Biochemist: Our target is a DUF4149 domain-containing protein from Naegleria.
Target sequence: MTIKPYVFTAGAVSALGFALHVSLGGKHIVTPLLKKHEEKQLNERVVNLLHACWHITSLSLAASTAVLLSYALGRDYLMGKSIKLTPELIEFVSELNLGAALVVLDFSLFGVVDQEKEANLETKQVVLHRLTRFPQWMAFGVIGLLPLIEKK
Starting binder sequence: SDEELKAFGKILLFILKEIKNDDGYQEYRGLDDEKKEKLKELYEELKEAIENGTDESLIIAIIASIIFFFML

Folding the sequences together gives this model.
Amino acid sequence: MTIKPYVFTAGAVSALGFALHVSLGGKHIVTPLLKKHEEKQLNERVVNLLHACWHITSLSLAASTAVLLSYALGRDYLMGKSIKLTPELIEFVSELNLGAALVVLDFSLFGVVDQEKEANLETKQVVLHRLTRFPQWMAFGVIGLLPLIEKK
Amino acid sequence: SDEELKAFGKILLFILKEIKNDDGYQEYRGLDDEKKEKLKELYEELKEAIENGTDESLIIAIIASIIFFFML
Repeated sequence: MTIKPYVFTAGAVSALGFALHVSLGGKHIVTPLLKKHEEKQLNERVVNLLHACWHITSLSLAASTAVLLSYALGRDYLMGKSIKLTPELIEFVSELNLGAALVVLDFSLFGVVDQEKEANLETKQVVLHRLTRFPQWMAFGVIGLLPLIEKK
Repeated sequence: SDEELKAFGKILLFILKEIKNDDGYQEYRGLDDEKKEKLKELYEELKEAIENGTDESLIIAIIASIIFFFML
């Protein structure tokens, strides 16, 4: 059995991304979101929908992990025989992760900024900050790019 | 392609170099001494891997480490 190394690595990065999304993301994003609700600054609809969106992203990473790792290890199916693991499915998963990378990059470059903190930065530092403040685009980029490099 | 991976690695190398050489930005980002040392290590590892230039699996491993560094 020959492991597909680029697909396997994409799956491993997706698994690490999932773990960090749930653990550090829970601490740094979800916990402050819940605190704003307790402080009556966000209503229950906003808090619950944003929290649900956070975990829809968790689901996407888990699904990418399962598909990429199982395919890389030579499995033909997931969930019994309900999902067939094909090169076309891998390409679709890659394209979804590349799309996610572009979405996160857009918000990293052009999303809301802390104007007071950014005003203290020189132009070069602003560019560095906006490229790196949301590094998840790099992770999604790797997850999406590596399976497309794999030789068939 | 292999060229796309190298281009991505070079983009990360440039970003690491610029942060490594910018004490003001390191202070802005709140990097402690441990993170500053890790940043320098990742820069040198990626630079060496790109310059010695043949082991894609090493380059990928270092890139993953860099992404993990930025996420923490």
The structures we discuss are computed models, and every effect on binding comes from a computed score of the interface, not from an experiment. The first mutant carries two substitutions, S57K in helix 4 and L72Q at the C-terminal end. How does it fare?

Structural biologist: With S57K and L72Q together, predicted binding is about the same, so the starting design remains the current lead. Neither S57 nor K57 has a lasting contact with the target. L72 rests against the target's L24, and Q72 gives that up. The binder's R29 also loses a hydrogen bond to the backbone of the target's T132. The likely reading is that the L72 contact contributes little.

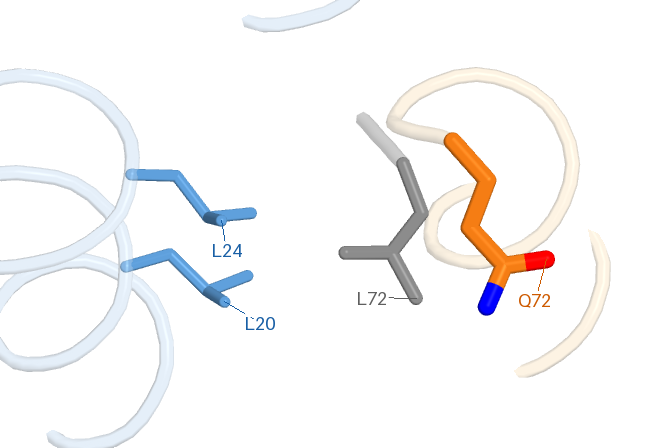
L72Q beside target residues L20 and L24, with the old side chain gray, the new one orange and the target blue. In every panel, a dashed line is a polar contact in that particular model; the description keeps to bonds found in a majority of the models.

Biochemist: Next come two changes in helix 1, L5V and F8W. What happens?

Structural biologist: The L5V and F8W mutant has weaker predicted binding, and the lead stays as it was. In the lead, F8 lies against the target's M138 and V142, while L5 only grazes I149. The mutant's placement is too uncertain to read new contacts from. W is bulkier than F and V is smaller than L, so either size change could be at fault; the pair doesn't tell us which.

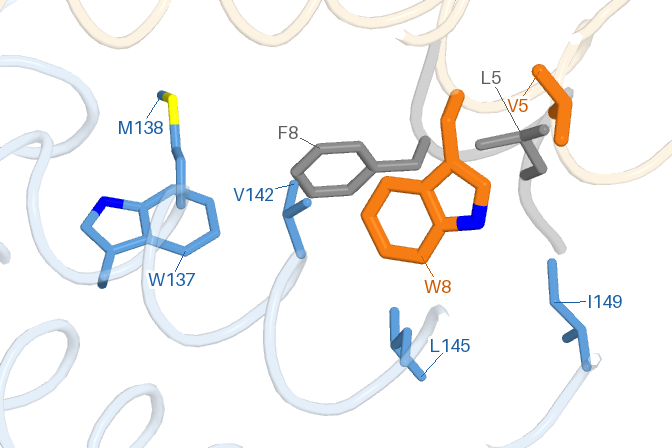
L5V and F8W, shown with target residues W137, M138, V142, L145 and I149.

Biochemist: Turn to the start of helix 2. What does Y25R do?

Structural biologist: Y25R makes predicted binding much weaker, and it is not kept. Y25 sits against the target's Q125, L128 and H129. With R25 the model no longer settles on a dependable arrangement. A plausible reason is that R brings a positive charge to a spot where Y25 was partly covering the greasy L128.

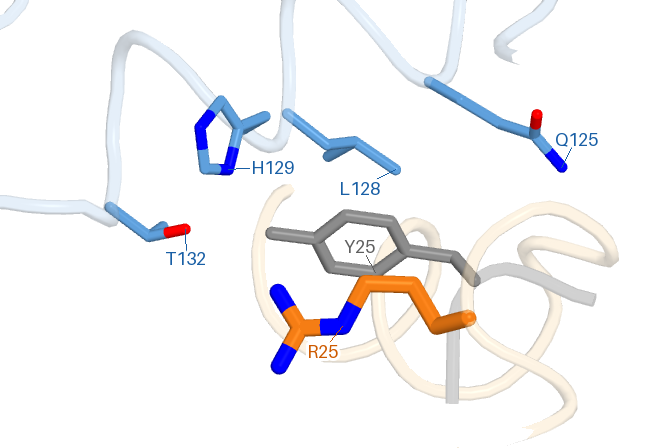
Y25R, laid onto the earlier design's pose, near target residues Q125, L128, H129 and T132.

Biochemist: In helix 4, E56L swaps an acid for a greasy side chain. Does that matter?

Structural biologist: For E56L, predicted binding is essentially unchanged, so E56 stays in the lead. E56 hydrogen-bonds to the target's Y6; L56 drops that bond and touches I149 instead. Elsewhere, the binder's L5 gains I149 and I15 gains L131, while R29 loses its bond to the backbone of T132. Perhaps the new greasy contacts roughly offset the lost polar ones.

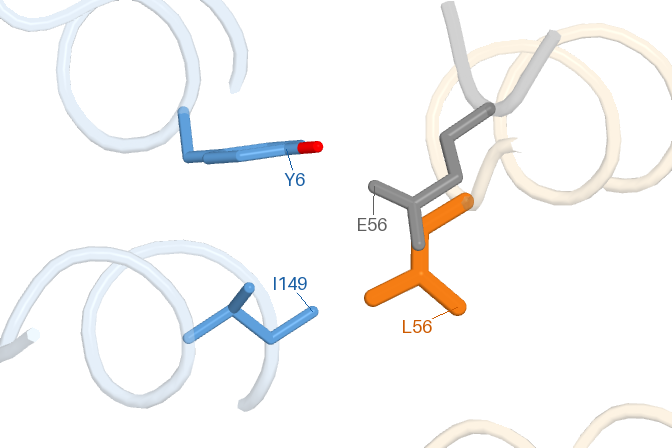
E56L alongside target residues Y6 and I149.

Biochemist: Back in helix 2, Y28F removes a single hydroxyl. What is the effect?

Structural biologist: Y28F gives stronger predicted binding and becomes the current lead. F28 keeps all three of Y28's neighbors on the target: K117, L121 and H129. The only recorded loss is R29's bond to the backbone of T132. Y28 had no recorded hydrogen bond to the target, so its hydroxyl was probably a polar group with little to do there.

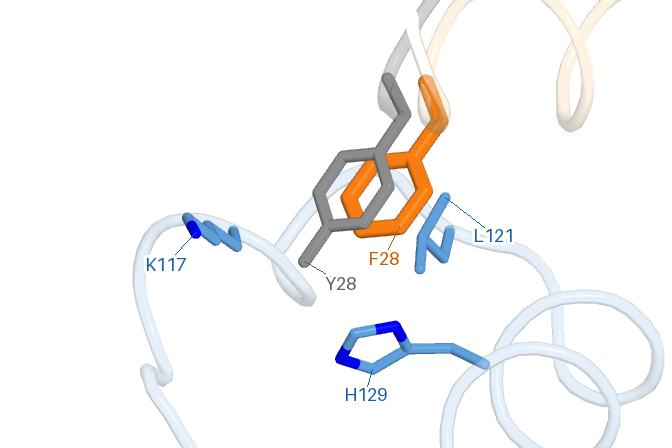
Y28F next to target residues K117, L121 and H129.

Biochemist: With F28 in place, the next mutant changes two acids, E18K in helix 1 and D22N in the loop after it. How does it do?

Structural biologist: Together, E18K and D22N leave predicted binding much weaker, and both are dropped. E18 forms a salt bridge with the target's K124 and also covers L128; D22 hydrogen-bonds to Q125. No reliable pose remains in the mutant. K18 would set positive charge against positive K124, a likely cause, though the share due to D22N can't be separated.

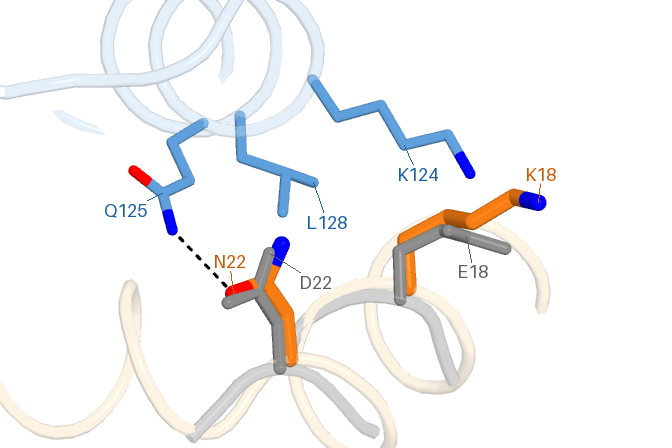
E18K and D22N facing target residues K124, Q125 and L128.

Biochemist: Now F8L and I15Q, both in helix 1. What do the predictions say?

Structural biologist: The F8L and I15Q mutant has much weaker predicted binding, so neither is carried forward. In the lead, F8 touches the target's M138, V142 and L145, and I15 lies on W137. The model can't place the mutant convincingly. Q15 puts a polar side chain against W137 and L8 gives up an aromatic ring; either could hurt, and this test doesn't divide the blame.

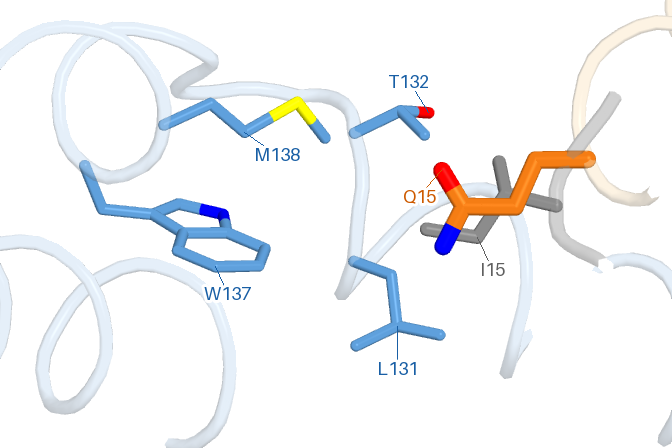
I15Q, with target residues L131, T132, W137 and M138.

Biochemist: Then take F8 by itself. What about F8K?

Structural biologist: F8K alone makes predicted binding much weaker, and F8 remains. Its neighbors M138, V142 and L145 on the target are all greasy, and the interface with K8 can't be modelled with any certainty. A charged side chain is probably a poor match for those surroundings.

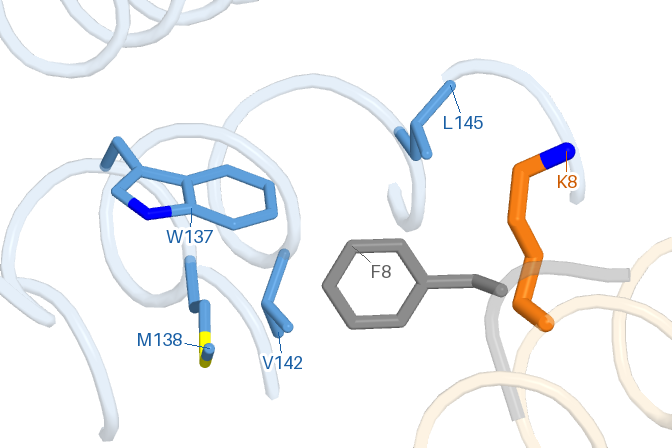
F8K near target residues W137, M138, V142 and L145.

Biochemist: Position 28 again: what if F28 shrinks to V?

Structural biologist: F28V has weaker predicted binding, and F28 stays. V28 still reaches the target's K117 and L121 but loses H129. The binder's Y25 lets go of Q125, and although R29 regains its bond to the backbone of T132, that doesn't rescue the result. The smaller V probably fills this site less well than F.

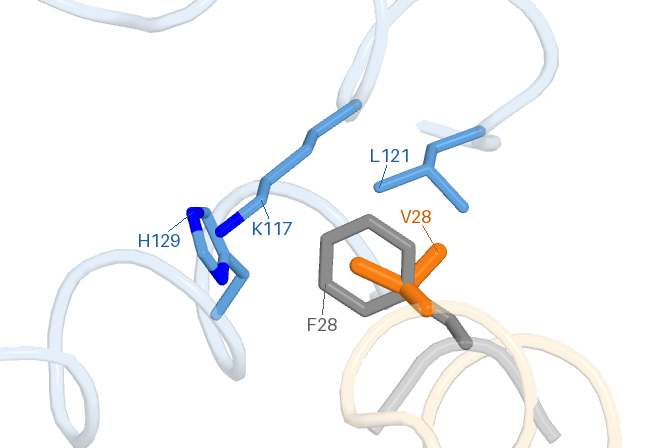
F28V beside target residues K117, L121 and H129.

Biochemist: And a charged residue at the same position, F28D?

Structural biologist: F28D is much weaker in predicted binding, and is set aside. F28's contacts with K117, L121 and H129 can't be traced in the mutant, because its pose is unreliable. Having K117 nearby doesn't make an acid welcome; the cost may come from placing a charge where a greasy ring had been.

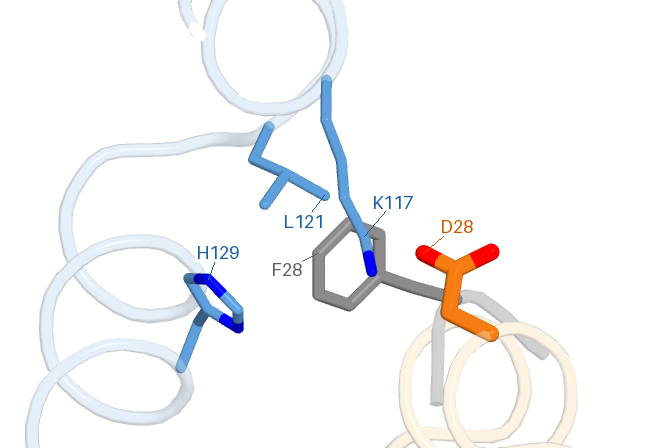
F28D, drawn with target residues K117, L121 and H129.

Biochemist: The next mutant pairs F28T with S1R at the N-terminus. What is the outcome?

Structural biologist: S1R plus F28T also gives much weaker predicted binding, and the lead doesn't change. S1 only brushes the target's I149, while F28 has its full set of three neighbors. The mutant yields no trustworthy contacts. T28 is smaller and more polar than F, which probably hurts, but S1R may contribute too.

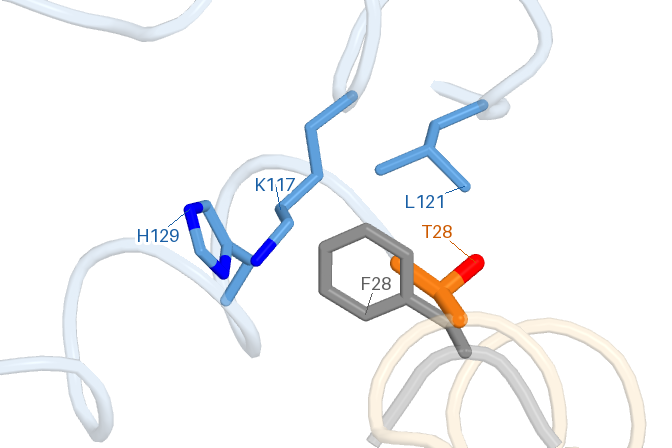
F28T and target residues K117, L121 and H129.

Biochemist: What about I19Q in helix 1 with Y25I in helix 2?

Structural biologist: With I19Q and Y25I combined, predicted binding is much weaker, and both are rejected. I19 rests on the target's L128. Y25 touches Q125, L128 and H129, and in this lead also hydrogen-bonds to T132. The mutant's binding mode is unclear. Q19 would set a polar group against L128, one possible cause, but losing Y25 could be another.

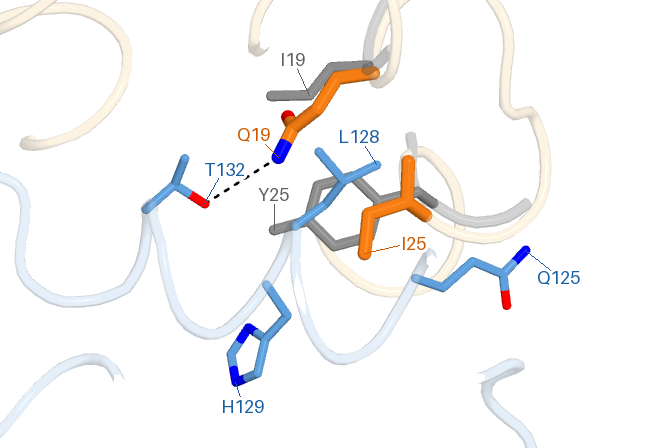
I19Q and Y25I close to target residues Q125, L128, H129 and T132.

Biochemist: Y25I returns, this time with L5F in helix 1. Does the partner matter?

Structural biologist: L5F and Y25I together give stronger predicted binding, and both enter the current lead. F5 makes firm contact with the target's L146 and I149, which L5 merely grazed. I25 keeps Q125 and H129 but gives up L128 and the bond to T132. F8 gains W137 and G141 while losing V142. The larger F5 probably helps. I25 is at least tolerated here, which casts more suspicion on I19Q in the previous mutant without proving it.

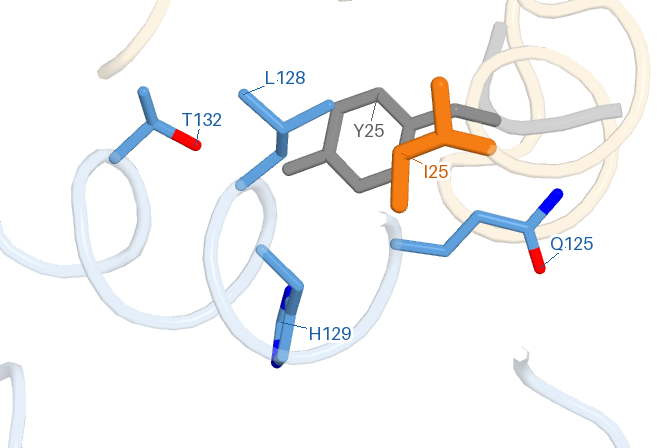
Y25I with target residues Q125, L128, H129 and T132.

Biochemist: On that new lead, try E4Y in helix 1 and D22L in the loop. What happens?

Structural biologist: E4Y and D22L make predicted binding much weaker, so the lead stands. D22 hydrogen-bonds to the target's Q125, and L22 can't do that with its side chain. E4 only skims L145 and L148. With no dependable pose for the mutant, the lost polar partner is a reasonable suspect, but E4Y isn't cleared.

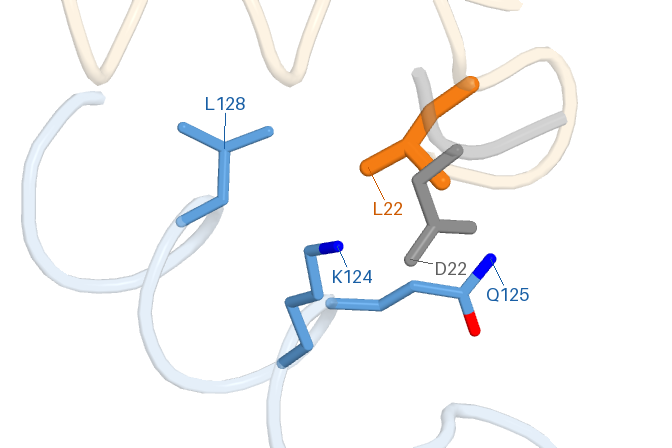
D22L, with target residues K124, Q125 and L128 in view.

Biochemist: Two neighbors in helix 4 come next, I66T and I67V. How do they score?

Structural biologist: I66T with I67V gives much stronger predicted binding, and the pair joins the lead. T66 settles on the target's M138 and A139, where I66 had hardly touched M138; V67 loses I67's contacts with those same two residues. Elsewhere, I25 regains L128 and I59 gains Y6 and L146, while L12 loses W137 and E56 loses Y6. These mixed changes don't clearly explain so large a gain, nor show which substitution drives it.

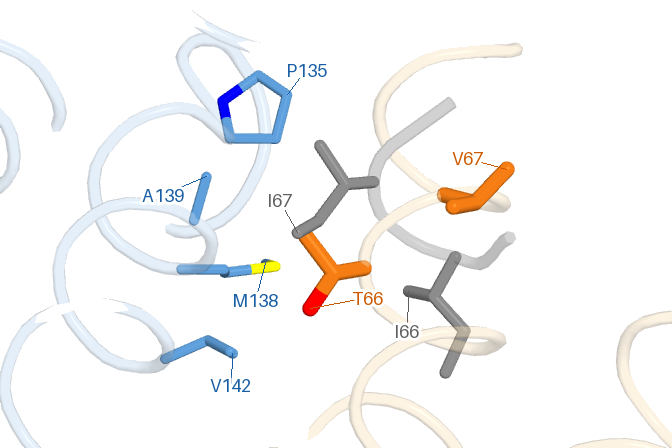
I66T and I67V near target residues P135, M138, A139 and V142.

Biochemist: Last, D23P at the start of helix 2?

Structural biologist: D23P leaves predicted binding about where it was, so D23 is retained. Neither D23 nor P23 has a lasting contact with the target, which probably explains the small effect.

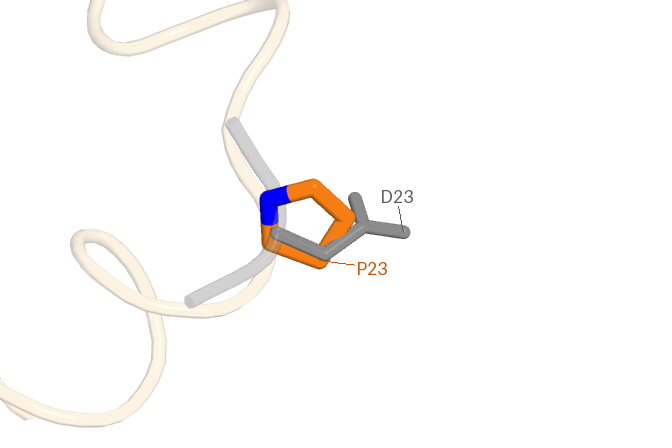
D23P, where no target residue is close enough to be drawn.

Biochemist: So which design finishes ahead?

Structural biologist: The mutant that added I66T and I67V. It differs from the start by L5F, Y25I, Y28F, I66T and I67V, and its predicted binding is much stronger than the starting design's.
Final binder sequence: SDEEFKAFGKILLFILKEIKNDDGIQEFRGLDDEKKEKLKELYEELKEAIENGTDESLIIAIIASTVFFFML

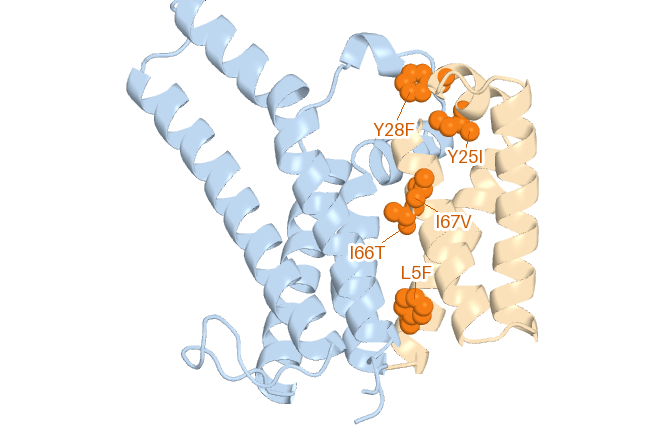
The whole final complex, target pale blue and binder pale orange, with side chains that differ from the start as orange spheres.

Biochemist: What, then, does this target want from a binder?

Structural biologist: The predictions favor a greasy face with a few well-placed polar contacts. At position 8, keep F against the target's W137, M138, G141 and L145: K fails alone, and W and L fail in company. At position 28, F beats Y, V and D in single tests, so choose an aromatic ring without the hydroxyl, and avoid small or charged side chains beside K117, L121 and H129. F5 suits L145, L146 and I149, though it was tested only alongside Y25I. Position 25 accepts I in that setting but not R.

Keep E18 facing K124 and D22 facing Q125, and leave I15 and I19 greasy against W137, L131 and L128; the evidence for these four comes only from paired changes. T66 and V67 are worth keeping as a pair, with the reason still open. Positions 23 and 56 look forgiving, as do 57 and 72 when changed together, so they are the freer places to vary.